# Mutating a nanobody against a GIY-YIG nuclease family protein

The target is a GIY-YIG nuclease family protein from Bacteroidota.

Target sequence: MRQYNFFTYILTNHDRTVLYTGVTKDLEIRLIQHYFGSDNKDSFTAKYKCFYLVWFERHQYVQHAIDKEKQIKGLSRNKKIAMIEAENKNWTFLNKEIMEWPPIDPRADSSLRSE

Starting nanobody, numbered sequentially along its chain: EVQLVESGGGLVQAGDSLRLSCTASGRTSNIYSMAWFRQAPGKEREFVSVIRLWKGKPDYADSVRGRFSISADSAKNTVYLQMNSLKPEDTAVYYCAVGISLASAGLYALSKLSHWGQGTQVTVSS

Folding the sequences together gives this model.
């Protein structure tokens, strides 16, 4: 099935001091992966506990999402803050707008891991 | 710029069904949500239904919940409103609207609708 929803997104830690930029075709799954990726202690989001969504942008085409990610990664911290605050002045964690939060650990539900 | 075209309105009898559609064209890649509003003569425009363009839970005004169903086709940038069990009170011009900012995708969806269609008339006779 052809995909027409791609997302550029920014995560932060609880204290809103660290920023992470990414791209995904499934924001819900990606937020789960960031939250439960404890097996990879070396990942940026695991190391700095960047689980909280503060900004995202939907794109119909993947190349537009990738281009936006490159643009954001090239911005200074102050410019990233200004971009976030233009749409999310209070730095509200948007996770609950996307999915039930906190999520259920898919590895903890052994009834779904047959095969 | 985003342009919206509604269709599917008409004259029907109470108890009948209608399906409205709204197609967005132009700068559509950043549309987050699409919504339906309606306005009866002499009344203010009122919310009917909203849906995110992706894996979103639809929402409805209480007056239409259970009778109306909203759905989206993100490949065509089109939203549909299936209106069942129509009542004379549903008579109105129905307007499509879109949200193109982060605020329209969740926390601020209804207050940040930025582009509106021309409307399509729905008339329900008793």
């Amino acid at each position: 099935m052809r995909q027409y929803n791609f997302f550029t997104y920014i995560l932060t830690n609880h204290d809103r001091t660290v920023l992470y930029t990414g791209v995904t075709k499934d924001l819900e799954i990606r937020l789960i992966q960031h939250y439960f990726g404890s097996d990879n202690k070396d990942s940026f989001t695991a190391k700095y506990k960047c689980f909280y969504l503060v900004w995202f942008e939907r794109h119909q085409y993947v190349q537009h999402a990738i281009d936006k990610e490159k643009q954001i990664k090239g911005l200074s911290r102050n410019k990233k803050i200004a971009m976030i605050e233009a749409e999310n002045k209070n730095w509200t964690f948007l996770n609950k707008e996307i999915m039930e939060w906190p999520p259920i650990d898919p590895r903890a539900d052994s009834s779904l891991r047959s095969e | 710029e985003v342009q919206l075209v509604e269709s599917g309105g008409g004259l029907v009898q109470a108890g009948d069904s209608l399906r409205l559609s709204c197609t967005a064209s132009g700068r559509t890649s950043n549309i987050y949500s699409m919504a339906w509003f309606r306005q009866a003569p002499g009344k203010e425009r009122e919310f009917v239904s909203v849906i995110r363009l992706w894996k979103g839970k639809p929402d409805y005004a209480d007056s239409v919940r259970g009778r109306f169903s909203i759905s989206a086709d993100s490949a065509k940038n089109t939203v549909y409103l299936q209106m069942n069990s129509l009542k004379p009170e549903d008579t109105a011009v129905y307007y499509c609207a879109v949200g193109i900012s982060l605020a329209s995708a969740g926390l601020y969806a209804l207050s940040k609708l930025s582009h509106w269609g021309q409307g399509t008339q729905v008339t329900v006779s008793s």

All structures and outcomes here are computed rather than measured, with each effect judged by comparing predicted interfaces.

## I100->T

The starting nanobody has no reliable placement on the target, so the contacts of its CDR3 residue I100 are unknown. What does a smaller, polar threonine do here?

The variant ranks higher and is carried forward. T100 just grazes target E87, whose acidic side chain may prefer a hydroxyl neighbor to a hydrocarbon.

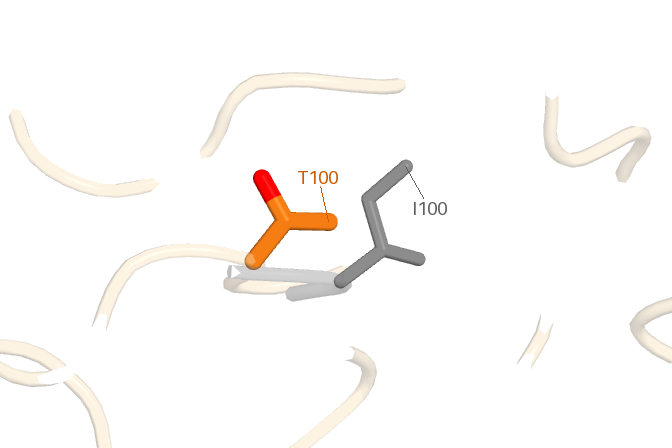
I100->T, with the old side chain gray and the new one orange; target residues, otherwise blue, are too distant to appear. In every panel, a dashed line is a polar contact in that particular model; the text goes by what most predictions agree on, which may be fewer bonds.

## S29->D + N30->G

In CDR1, S29 rests against target E57 and shares a backbone hydrogen bond with target R58, while N30 only brushes both. How do aspartate and glycine compare?

Predicted affinity rises sharply, and both mutations are kept. D29 lies against target H59 and H64 and hydrogen-bonds to them, while G30 takes over the backbone bond to R58. Glycine's flexibility may help the carboxylate reach the histidines, though neither mutation is tested alone.

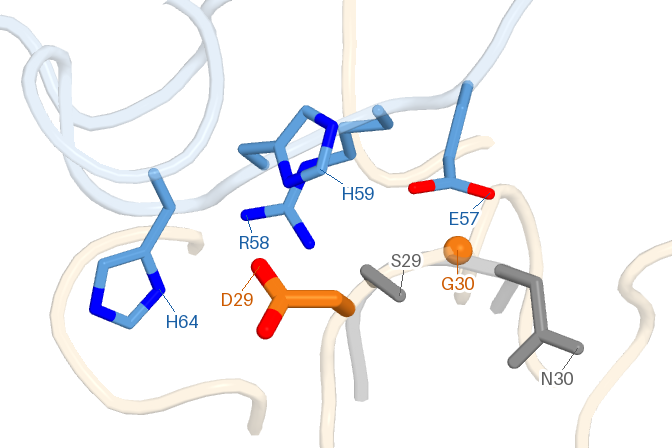
S29->D + N30->G beside target E57, R58, H59 and H64.

## W54->I

W54 in CDR2 leans on target N5 and F7. Can isoleucine stand in for it?

The predicted loss is large. The nanobody can no longer be placed reliably, suggesting that a compact hydrophobic group is a poor substitute for the broad indole ring.

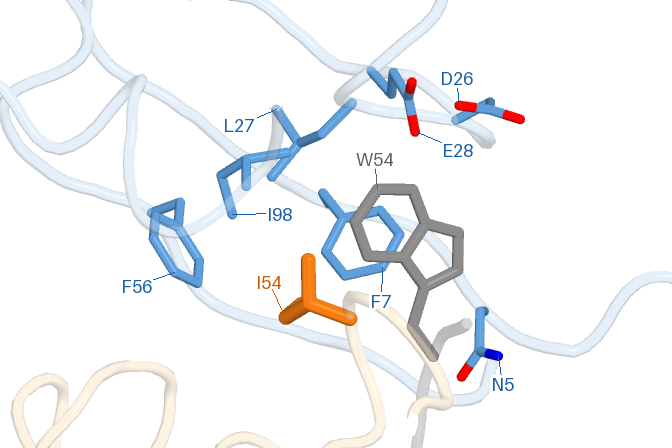
W54->I with target residues including N5, F7, F56 and I98.

## G30->T

G30 in CDR1 bonds backbone to backbone with target R58. What happens when it becomes threonine?

This variant ranks far lower, with no dependable binding geometry. The loop may need a conformation, or a close approach, that a side chain obstructs.

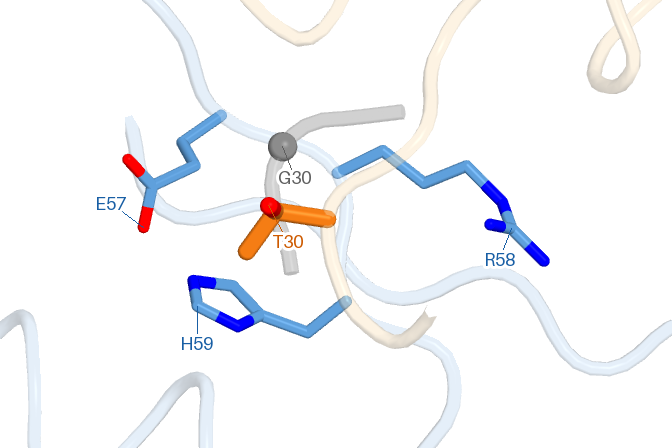
G30->T near target E57, R58 and H59.

## G30->Y + A105->N

G30 holds the backbone of target R58, and A105 in CDR3 skims target E97. What follows from tyrosine and asparagine, respectively?

The pair underperforms badly in silico, and its placement is uncertain. Losing glycine could explain this, as with threonine, but N105 may contribute.

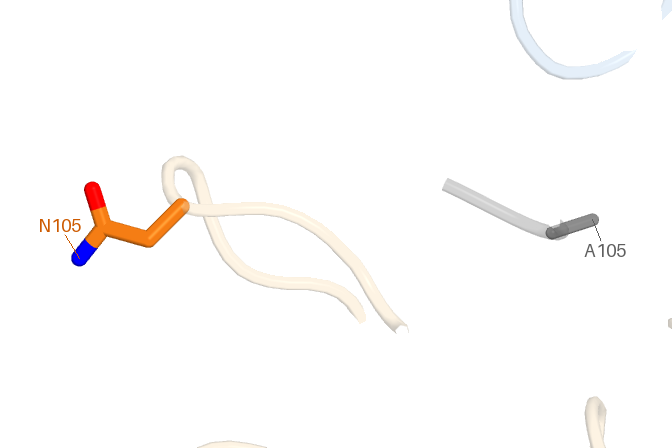
A105->N laid onto the earlier design's pose, with no target residue close enough to draw.

## R52->N + W54->I

In CDR2, R52 lightly contacts target E97 and I98, while W54 meets target N5 and F7. How does asparagine at 52 fare alongside isoleucine at 54?

The variant ranks lower than the best design so far. N52 finds no stable partner, and I54 sits against target F7 and F56. Target N5 now hydrogen-bonds to the backbone of binder L53 instead of to binder S74. The loss is milder than with W54->I alone, so N52 may help accommodate isoleucine.

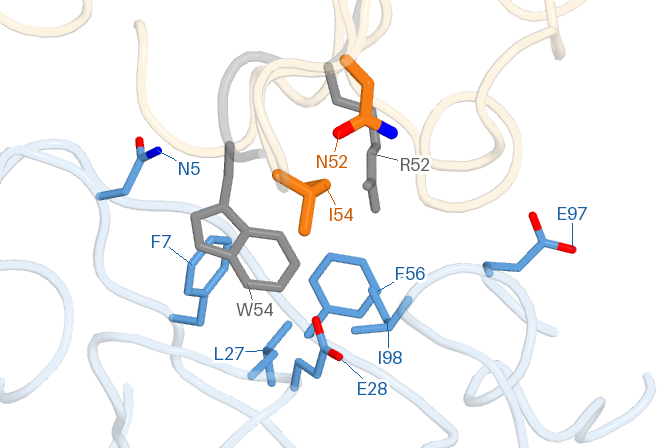
R52->N + W54->I with target residues including N5, F7, F56, E97 and I98.

## W54->L + L102->I

Binder W54 covers target N5 and F7, and L102 in CDR3 nestles against target W55, F56 and E87. What if they become leucine and isoleucine, both still hydrophobic?

Predicted affinity falls steeply, leaving no trustworthy model of the complex. Shape probably matters beyond hydrophobicity, although the two mutations' effects cannot be separated.

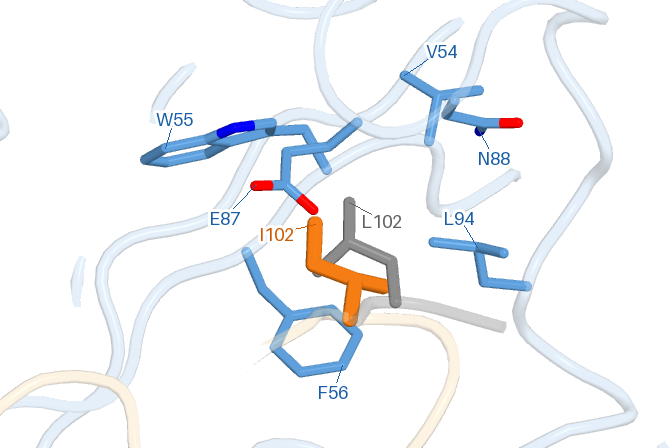
L102->I among target residues including W55, F56, E87 and L94.

## Y32->L + S104->A

Y32 in CDR1 lies against target F56 and R58, whereas S104 in CDR3 has no consistent partner. How do leucine and alanine perform?

They bring a predicted loss. L32 keeps F56 but loses R58, and A104 stays unengaged. A flat ring at 32 may span both target residues more easily.

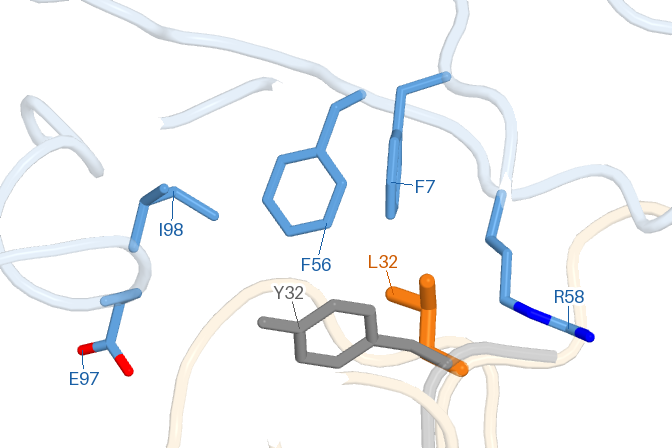
Y32->L with target residues including F56 and R58.

## I31->E

I31 in CDR1 uses its backbone to hydrogen-bond with target R58. Does switching its side chain to glutamate matter?

It does: the variant ranks far lower and lacks a convincing placement. The backbone contact does not explain why; isoleucine might support the loop's shape.

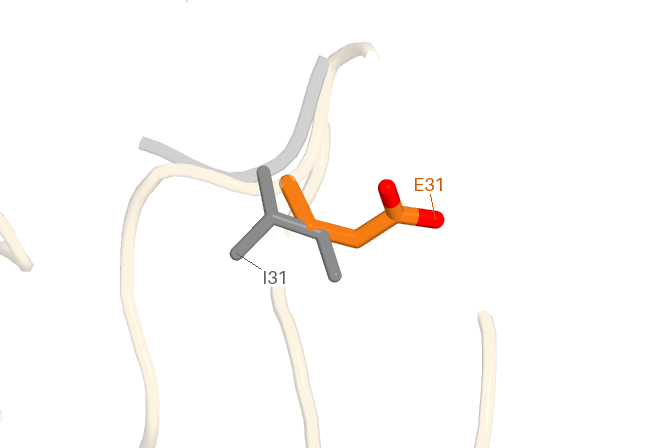
I31->E, with no target residue near enough to show.

## L53->T + K55->R

In CDR2, L53 presses on target R58, and K55 forms salt bridges with target D26 and E28. What do threonine and arginine change?

The result is a large predicted loss. T53 disengages, and R55 trades the salt bridges for contact with target I98 and hydrogen bonds to the backbone of target E97 and I98. Binder D29 loosens its hold on the target histidines and bonds to the backbone of target Q60. Lost packing and lost charge pairing may both contribute.

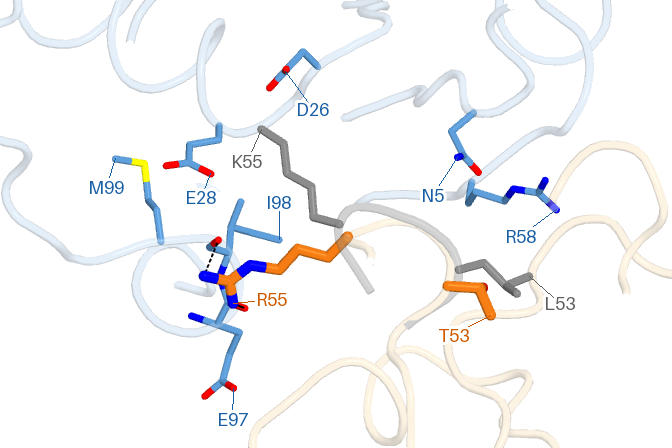
L53->T + K55->R with target residues including D26, E28, R58, E97 and I98.

## I31->D + W54->H

Binder I31 bonds through its backbone to target R58, and binder W54 contacts target N5 and F7. How do aspartate and a smaller histidine ring fare?

Together they rank far lower, and no reliable arrangement emerges. This fits the earlier single mutations at both positions without showing which matters more.

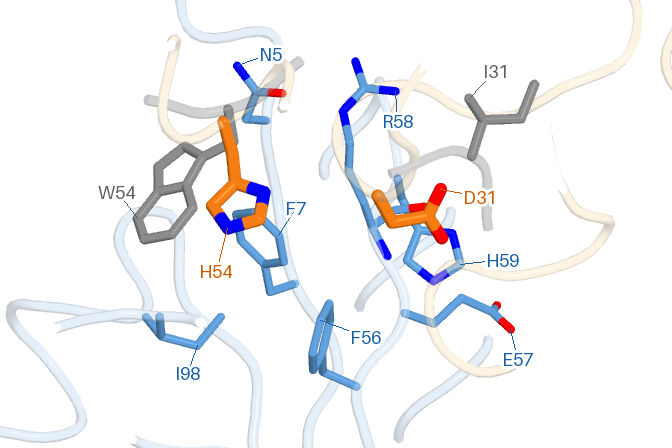
I31->D + W54->H laid onto the earlier design's pose, near target residues including N5, F7 and R58.

## Y32->H + S104->G

Binder Y32 touches target F56 and R58, while binder S104 makes no lasting contact. What comes of histidine and glycine here?

The variant outperforms the best design so far in silico and replaces it. H32 retains both contacts and adds a hydrogen bond to the R58 backbone; the backbone of framework S74 also gains a bond to R58. G104 remains unengaged, so the polar ring is the likelier, though unproven, cause.

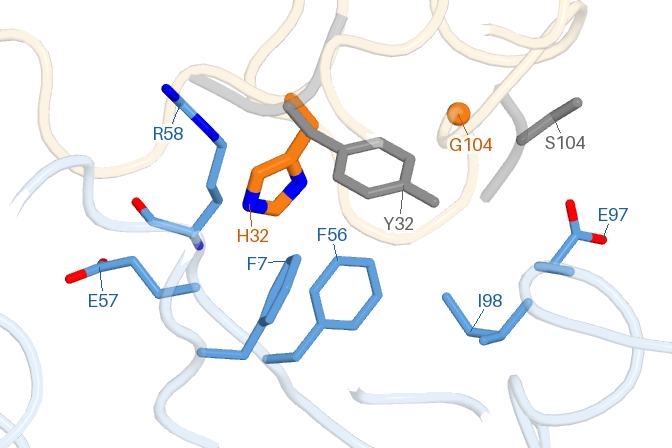
Y32->H + S104->G with target residues including F56, R58 and E97.

## G104->S + L113->Y

Neither G104 nor L113 in CDR3 contacts the target consistently. What if serine returns at 104 and tyrosine enters at 113?

Predicted affinity rises, and both mutations carry forward. S104 now hydrogen-bonds to target E97 through backbone and side chain, and binder T100 bonds to target E87. Binder R52 loses a bond to the E97 backbone, and binder K55 its bridge to target D26. Y113 has no steady partner, but since serine was unengaged earlier, Y113 or H32 may help position the loop.

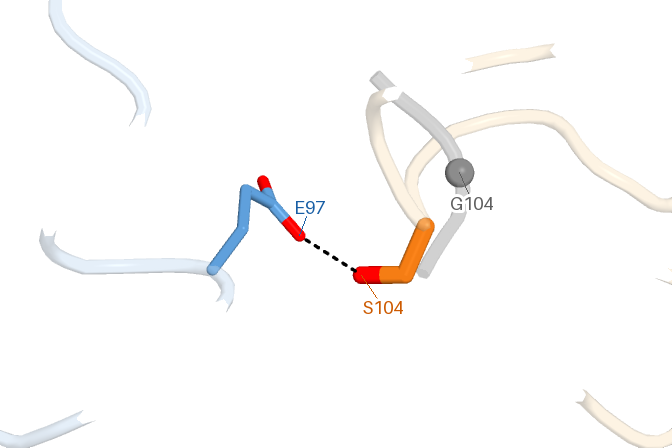
G104->S beside target E97.

## G30->D + S101->I

Binder G30 pairs with the backbone of target R58, and S101 in CDR3 grazes target E87. What is the effect of aspartate and isoleucine?

Predicted affinity drops sharply, and the nanobody's position becomes uncertain. A side chain at 30 is again a plausible cause, with I101's share unknown.

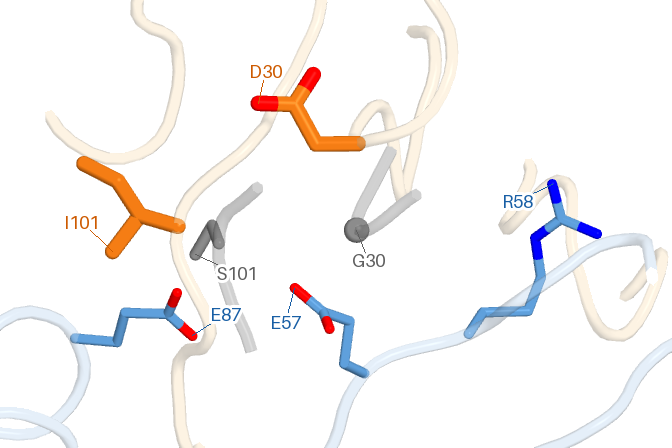
G30->D + S101->I near target E57, R58 and E87.

## D29->W + S101->R

Binder D29 hydrogen-bonds to target H59 and H64, while binder S101 hardly reaches target E87. How do the bulkier tryptophan and arginine do?

They underperform by a wide margin in silico. W29 only rests on H59, and R101 forms no salt bridge with E87. Binder W54 gains contact with target I98, but binder S74 and T100 lose their bonds to target R58 and E87, respectively. The lost hydrogen bonds probably outweigh the added packing.

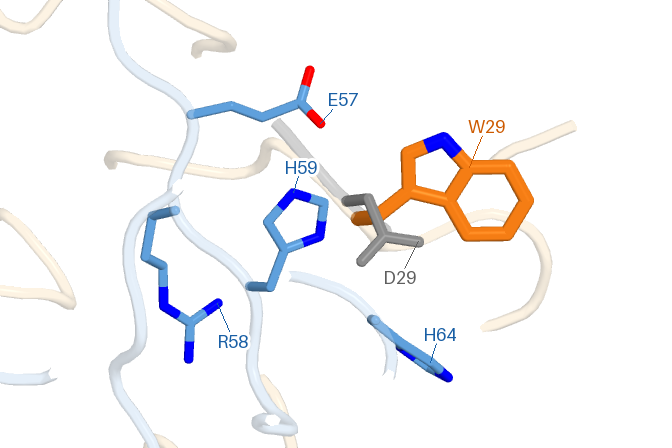
D29->W beside target E57, R58, H59 and H64.

## D29->Y

What if binder D29, the hydrogen-bonding partner of target H59 and H64, changes to tyrosine on its own?

The variant ranks lower. Y29 touches H59 but bonds to neither histidine. As with tryptophan, an aromatic surface seems not to make up for the compact carboxylate.

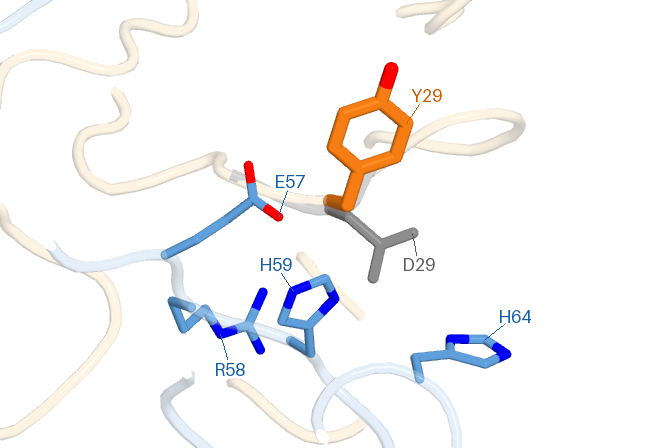
D29->Y beside target E57, R58, H59 and H64.

## G30->L + T100->D

Binder G30 bonds to the backbone of target R58, and binder T100 to target E87. Where do leucine and aspartate leave the design?

It ranks far lower. L30 lies against target E57 without the backbone bond, and D100 puts a negative charge near E87. Binder T28 and D29 gain bonds to target R58 and Q60, respectively, but binder S74 loses its bonds to both, and binder K55 its bridge to target E28. A shifted CDR1 and charge repulsion are both plausible causes.

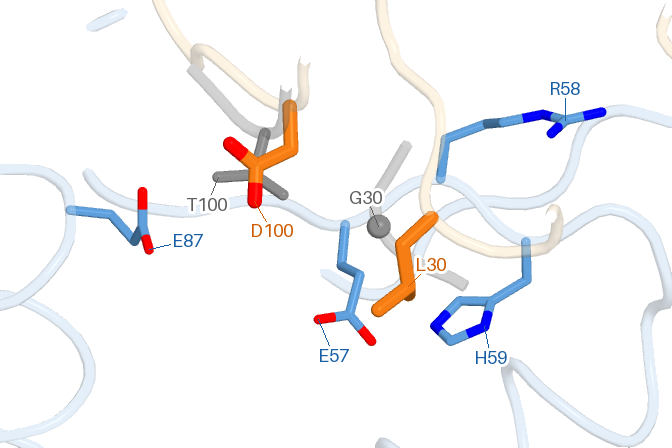
G30->L + T100->D near target E57, R58, H59 and E87.

## What the predictions favor

The best design overall carries S29->D + N30->G + Y32->H + I100->T + L113->Y. It ranks far higher than the start and has a confidently predicted interface.

Final sequence: EVQLVESGGGLVQAGDSLRLSCTASGRTDGIHSMAWFRQAPGKEREFVSVIRLWKGKPDYADSVRGRFSISADSAKNTVYLQMNSLKPEDTAVYYCAVGTSLASAGLYALSKYSHWGQGTQVTVSS

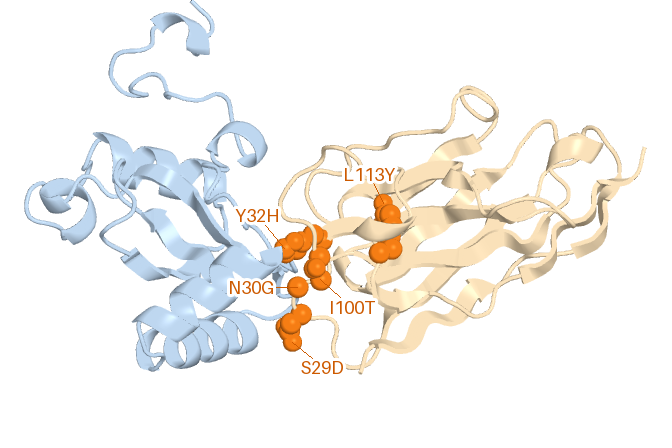
The final complex, with the target pale blue, the binder pale orange and side chains that differ from the start as orange spheres.

The predictions favor a binder that grips the target strand around F56, R58 and H59. In CDR1, that means aspartate at 29 for the target histidines, glycine at 30 for backbone pairing, and a hydrogen-bonding ring at 32. In CDR2, they favor leucine at 53 against target R58, tryptophan at 54 across target N5, F7, F56 and R58, and lysine at 55 opposite target E28.

Framework S74, A75 and N77 add hydrogen bonds around target R58 and Q60. In CDR3, small hydroxyl side chains at 100 and 104 suit target E87 and E97, while leucine at 102 fits against target W55, F56 and L94.

The predictions disfavor side chains at binder position 30, large aromatics at 29, acids at 31 and smaller substitutes for W54. An acid at 100 and arginine at 55 also look unfavorable, though each appears only alongside another mutation.